# Mutating a minibinder against a colicin D immunity domain protein

The target was a colicin D immunity protein domain-containing protein from *Tardiphaga*.

Target sequence: MSDVSREYRDIIEDYLSEKMAIGDLVDVYLRKFKSDYRKIPAEEFYVLDEIFACLDCLTTDVDLIAEKPDFYLNESQLKDHLVKALARLS

Starting minibinder: RKARLRLASSEEEGEDTPVLKFLIRKADEDSPELFEEVAAYAAELLEEAEEEGLAVTISVTLDSDGDLTISVKGKEEAAEKILDKLREKFAQ

All structures and binding effects described here were predicted by computer, not measured in a laboratory.

## p.Asp63Asn

Binder Asp63, on strand 3, formed a salt bridge with target Lys34 and rested against target Phe52. With asparagine there, computed binding went down sharply, and the starting design remained the baseline. The variant could not be placed reliably on the target. Asparagine is similar in size but neutral, which suggested that the charge mattered.

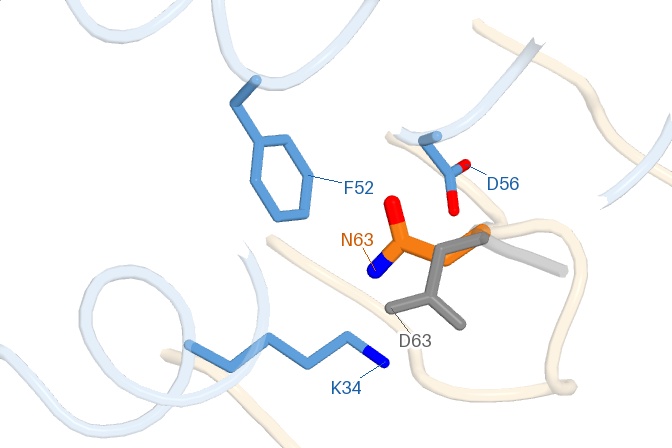
Binder p.Asp63Asn, with the old side chain gray, the new one orange, and target Lys34, Phe52 and Asp56 blue. Only one of the repeated predictions is pictured each time, with dashes for its possible hydrogen bonds; some don't hold up in repeat predictions, and the text doesn't count them.

## p.Asp63Pro

The same aspartate, the partner of target Lys34, became proline. This variant scored far below the baseline and had no dependable binding pose. Proline also removed the charge, and its ring may have distorted the strand.

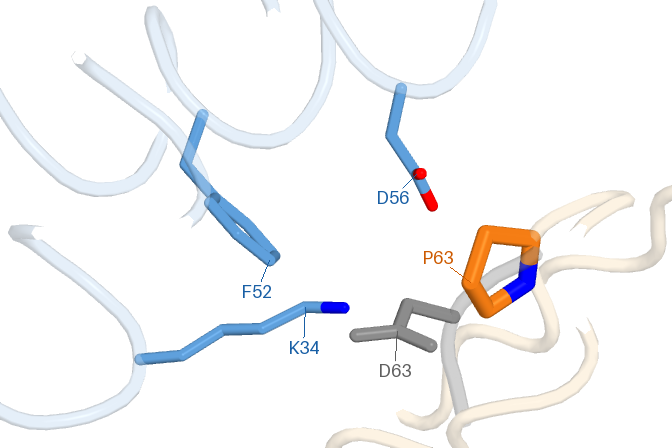
Binder p.Asp63Pro with target Lys34, Phe52 and Asp56.

## p.Lys21Gly + p.Ser64Asp + p.Glu76Lys

Binder Lys21 hydrogen-bonded to the backbone of target Phe33 and Asp36 and lay against Phe33 and Phe45. Binder Ser64 hydrogen-bonded to target Asp56, and binder Glu76 paired with target Lys39.

Together, the mutations were expected to hurt binding badly, and no reliable complex emerged. Glycine removed a well-connected side chain, while the other mutations risked like-charge repulsion, but their effects could not be separated.

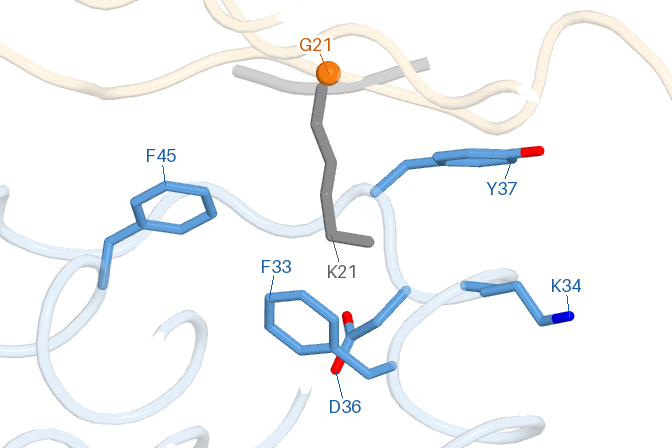
Binder p.Lys21Gly, overlaid on the baseline pose, with target Phe33, Lys34, Asp36, Tyr37 and Phe45.

## p.Val19Ala

On strand 2, binder Val19 shared a backbone hydrogen bond with target Ile40 and nestled against target Ala42 and Phe45. Shortening it to alanine lowered computed binding. The hydrogen bond and Phe45 contact survived, but the Ala42 contact disappeared, as did one between binder Leu23 and target Lys34. Alanine was probably too small to cover this hydrophobic patch.

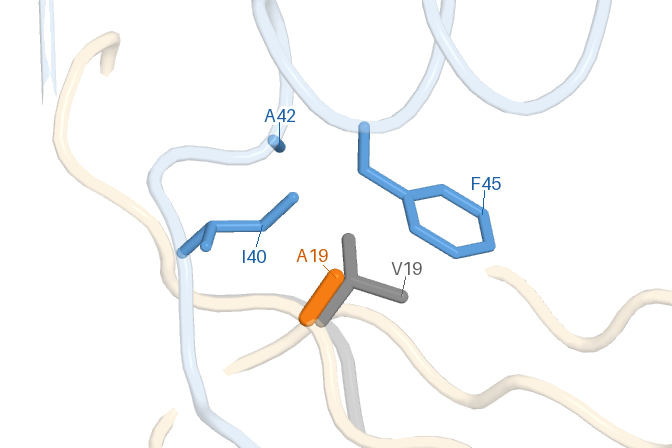
Binder p.Val19Ala with target Ile40, Ala42 and Phe45.

## p.Glu76Lys

This variant reversed only the charge of binder Glu76, the helix 2 residue salt-bridged to target Lys39. It scored below the baseline. The new lysine found no stable partner, so the broken ion pair was the likely cause. The drop was smaller than for the triple mutant, implying that its other mutations had added damage.

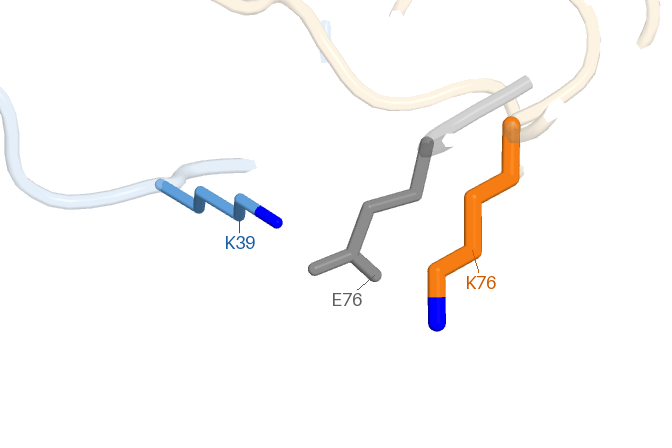
Binder p.Glu76Lys with target Lys39.

## p.Thr57Gln

Binder Thr57, on strand 3, only grazed target Tyr46. Glutamine left computed binding about level and was not kept. The longer side chain did hydrogen-bond to Tyr46, but that bond may only have repaid the cost of shedding water and holding a flexible group still.

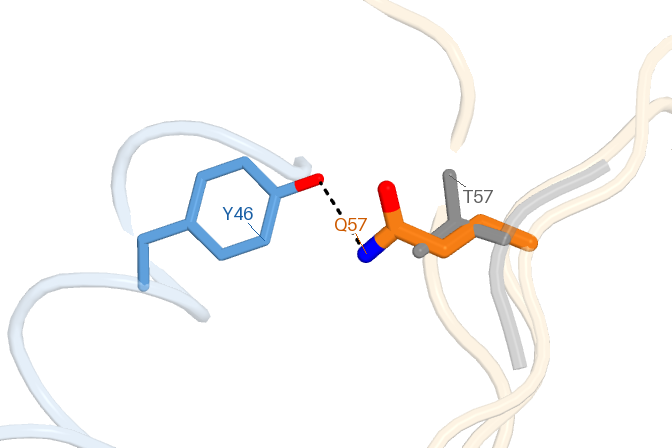
Binder p.Thr57Gln with target Tyr46.

## p.Thr69Leu

On strand 4, binder Thr69 made marginal contact with target Lys34. Computed binding went up with leucine, and this variant became the baseline. Leu69 settled against target Phe33 and Phe52, although binder Lys2 lost its hydrogen bond to the backbone of target Asp56. A larger, nonpolar side chain probably covered the aromatic rings better than threonine could.

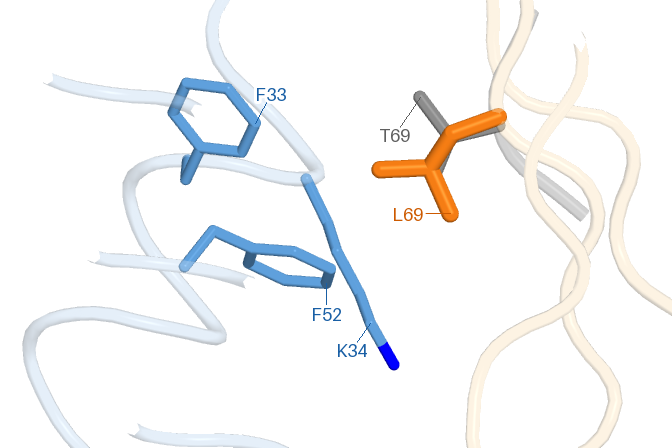
Binder p.Thr69Leu with target Phe33, Lys34 and Phe52.

## p.Thr17Ala + p.Phe22Ile + p.Lys73Glu

Binder Thr17, in a loop, shared a backbone hydrogen bond with target Ala42. Binder Phe22, on strand 2, brushed target Tyr37, and binder Lys73, on strand 4, leaned on Ala42. The combination scored above the baseline, and all three mutations were carried forward.

Glu73 touched target Ala42 and Tyr46 and hydrogen-bonded to the tyrosine. Ala17 only skimmed Ala42, Ile22 stayed peripheral, and binder Ser64 gained a hydrogen bond to target Thr59. A carboxylate suits a tyrosine hydroxyl, but no variant isolated the source of the gain.

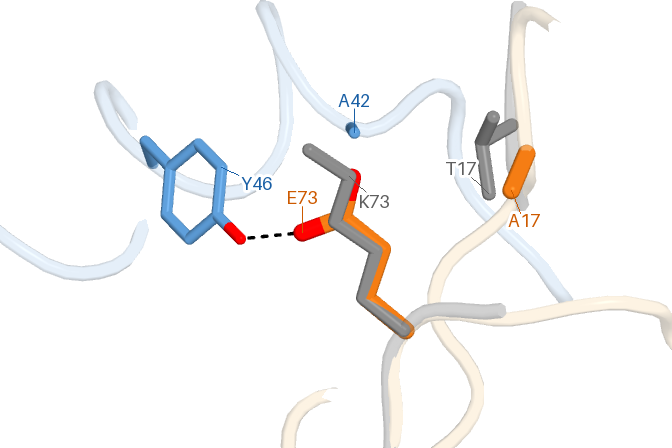
Binder p.Lys73Glu and p.Thr17Ala with target Ala42 and Tyr46.

## p.Asp63His

In this baseline, binder Asp63 still contacted target Lys34 and Phe52, while sitting near the like charge of target Asp56. Histidine sent computed binding far down. It kept the Phe52 contact but lost the salt bridge. Binder Ser64 also let go of target Thr59, and binder Leu69 of Phe52. Asparagine, proline and histidine all lack a negative charge, the simplest explanation for their shared outcome.

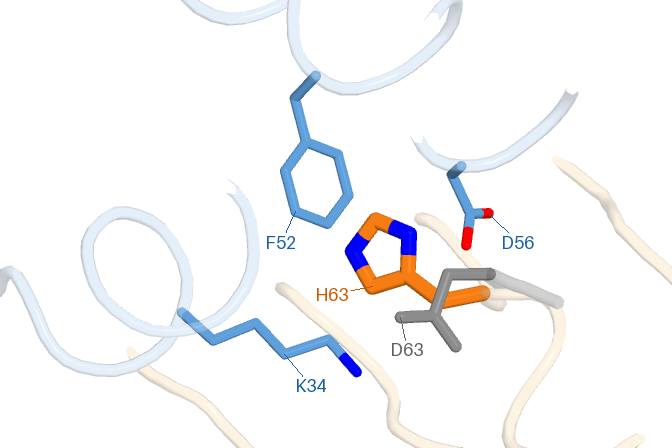
Binder p.Asp63His with target Lys34, Phe52 and Asp56.

## p.Pro18Val

Binder Pro18, on strand 2, lay against target Lys39. Valine was expected to help binding and joined the baseline. It touched the same lysine, while contacts from binder Arg6 to target Tyr46 and binder Asp63 to target Phe52 disappeared. These contacts did not explain the gain. Valine favors strands, so it may have steadied the backbone that paired with the target.

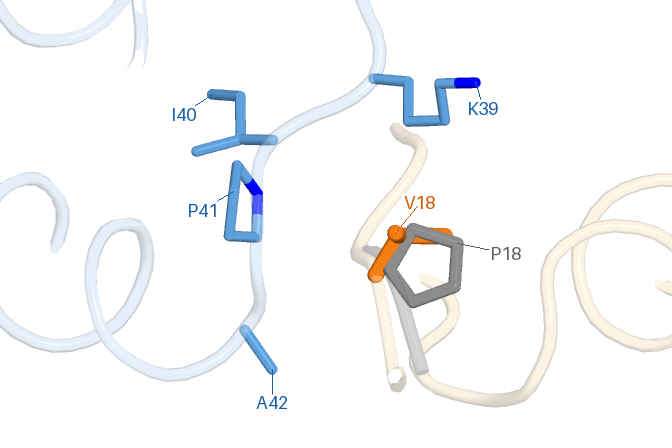
Binder p.Pro18Val with target Lys39, Ile40, Pro41 and Ala42.

## p.Ala17Asp + p.Leu20Ile + p.Ile70Val

By now, binder Ala17 had the backbone hydrogen bond to target Ala42. Binder Leu20 touched target Lys39, and binder Ile70 had no lasting target contact. The variant scored about even with the baseline and was set aside.

Asp17 and Ile20 preserved those interactions, and Val70 stayed uninvolved, which probably explained the tie. Target Phe45 traded contact with binder Ser71 for contact with binder Lys21.

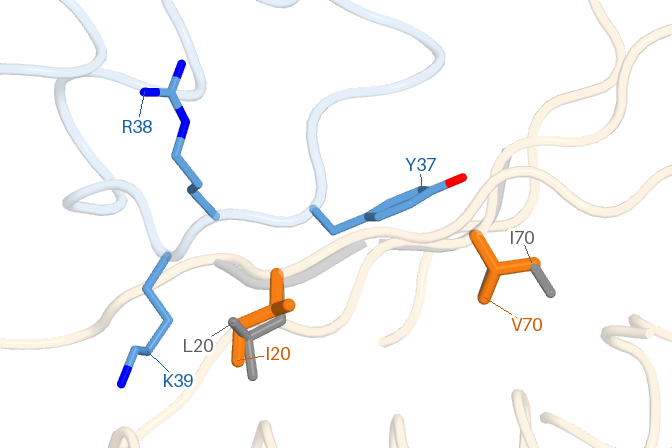
Binder p.Leu20Ile and p.Ile70Val with target Tyr37, Arg38 and Lys39.

## p.Lys21Asn + p.Asp65Trp + p.Leu69Tyr

Binder Lys21 hydrogen-bonded to the backbone of target Phe33 and Asp36, binder Asp65 paired with target Lys34, and binder Leu69 covered Phe33, Lys34 and Phe52. Computed binding went down when all three were replaced.

Asn21 touched target Phe45 but lacked the backbone bonds, and Trp65 exchanged the salt bridge for contact with target Leu30. Tyr69 still met both phenylalanines and hydrogen-bonded to target Asp49, while binder Asp63 regained Phe52. The lost polar interactions may have outweighed these additions, though no single mutation could be blamed.

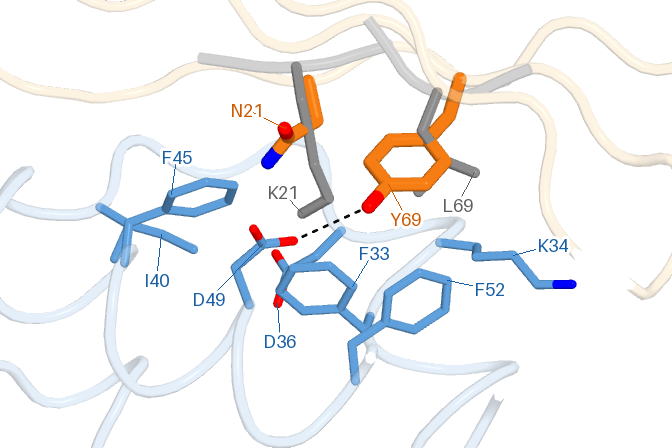
Binder p.Lys21Asn and p.Leu69Tyr with target Phe33, Lys34, Asp36, Ile40, Phe45, Asp49 and Phe52.

## p.Lys89Arg

Binder Lys89, on helix 2, had no persistent contact with the target. Arginine made essentially no difference to computed binding, so lysine stayed. The new side chain found no partner either, consistent with a conservative change away from the interface.

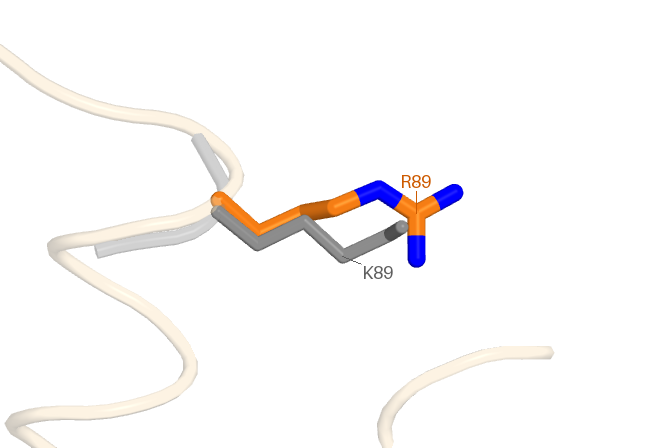
Binder p.Lys89Arg, with no target residue near enough to draw.

## p.Leu20Ile

Binder Leu20, resting against target Lys39, was now mutated alone. The variant roughly matched the baseline and was not adopted. Ile20 kept the contact, suggesting that either isomer fitted. Binder Lys21 gained contact with target Phe45, and binder Glu80 formed a salt bridge with Lys39, without evident benefit.

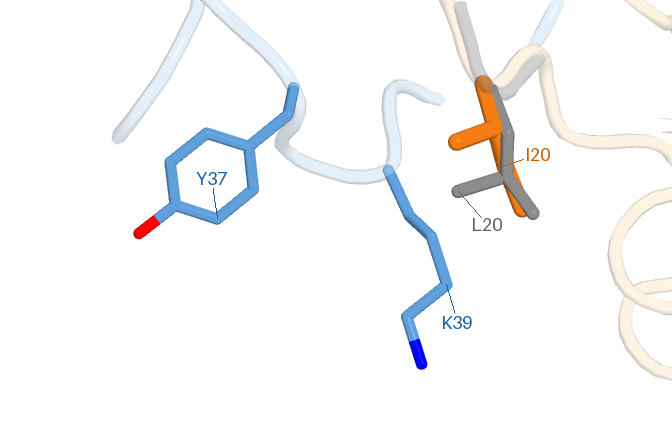
Binder p.Leu20Ile with target Tyr37 and Lys39.

## p.Arg6Ile

On strand 1, binder Arg6 just reached target Tyr46. Isoleucine was expected neither to help nor to hurt, and the baseline stood. Ile6 made no sustained target contact, so the arginine's glancing touch had probably contributed little.

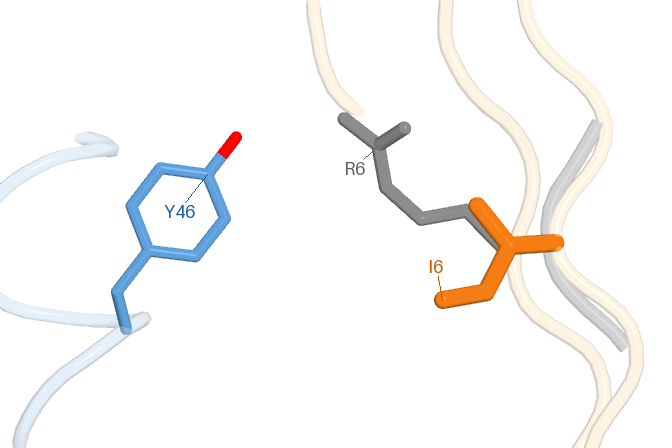
Binder p.Arg6Ile with target Tyr46.

## p.Asp65Lys

Binder Asp65 formed a salt bridge from its loop to target Lys34. Reversing its charge left computed binding about unchanged, and aspartate was retained. Lys65 only brushed target Lys34 and Thr59. The bridge may have been dispensable because binder Asp63 and Asp67 also paired with Lys34.

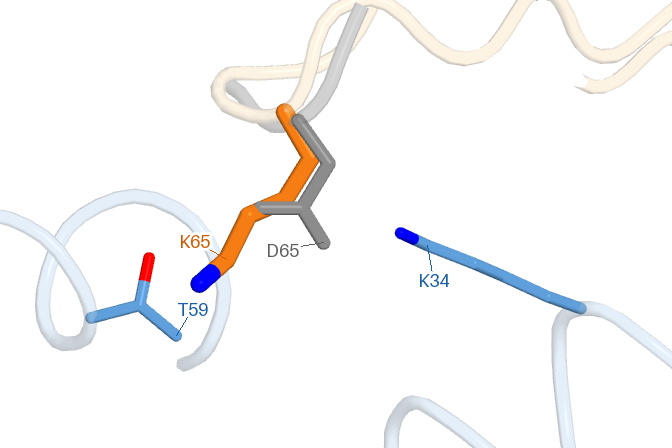
Binder p.Asp65Lys with target Lys34 and Thr59.

## The final design and what the predictions favored

The best design carried p.Thr17Ala + p.Pro18Val + p.Phe22Ile + p.Thr69Leu + p.Lys73Glu. It scored far above the start, with a confidently predicted interface.

Final sequence: RKARLRLASSEEEGEDAVVLKILIRKADEDSPELFEEVAAYAAELLEEAEEEGLAVTISVTLDSDGDLLISVEGKEEAAEKILDKLREKFAQ

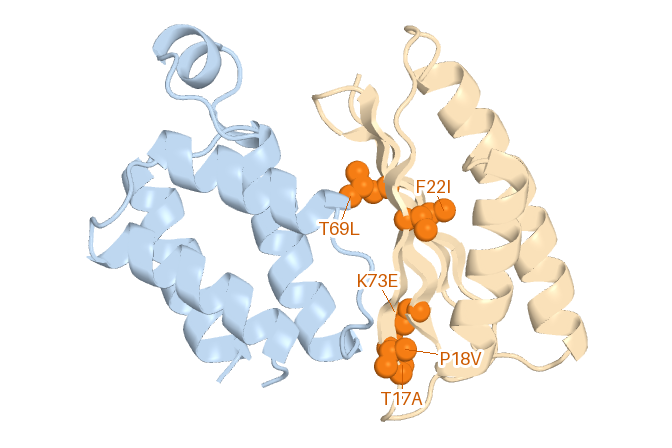
The final complex, with the target pale blue, the binder pale orange and the mutated side chains as orange spheres.

The predictions favored a binder whose backbone at positions 17 and 19 paired with target Ala42 and Ile40, with valine rather than proline between them. They also favored aliphatic side chains large enough to cover the target's hydrophobic patches: Val19 against target Ala42 and Phe45, and Leu69 against target Phe33 and Phe52.

Around those patches, the predictions preferred acids facing the target's lysines, above all binder Asp63 at Lys34, followed by binder Glu76 at Lys39. Binder Lys21, reaching the target backbone, and Glu73, bonding to target Tyr46, also looked useful, though both were changed only in combinations. Binder positions 6, 20, 57, 65 and 89 tolerated the single substitutions tried.

For predicted binding, the changes to avoid were removing the negative charge at binder position 63, reversing it at 76 and shrinking the side chain at 19.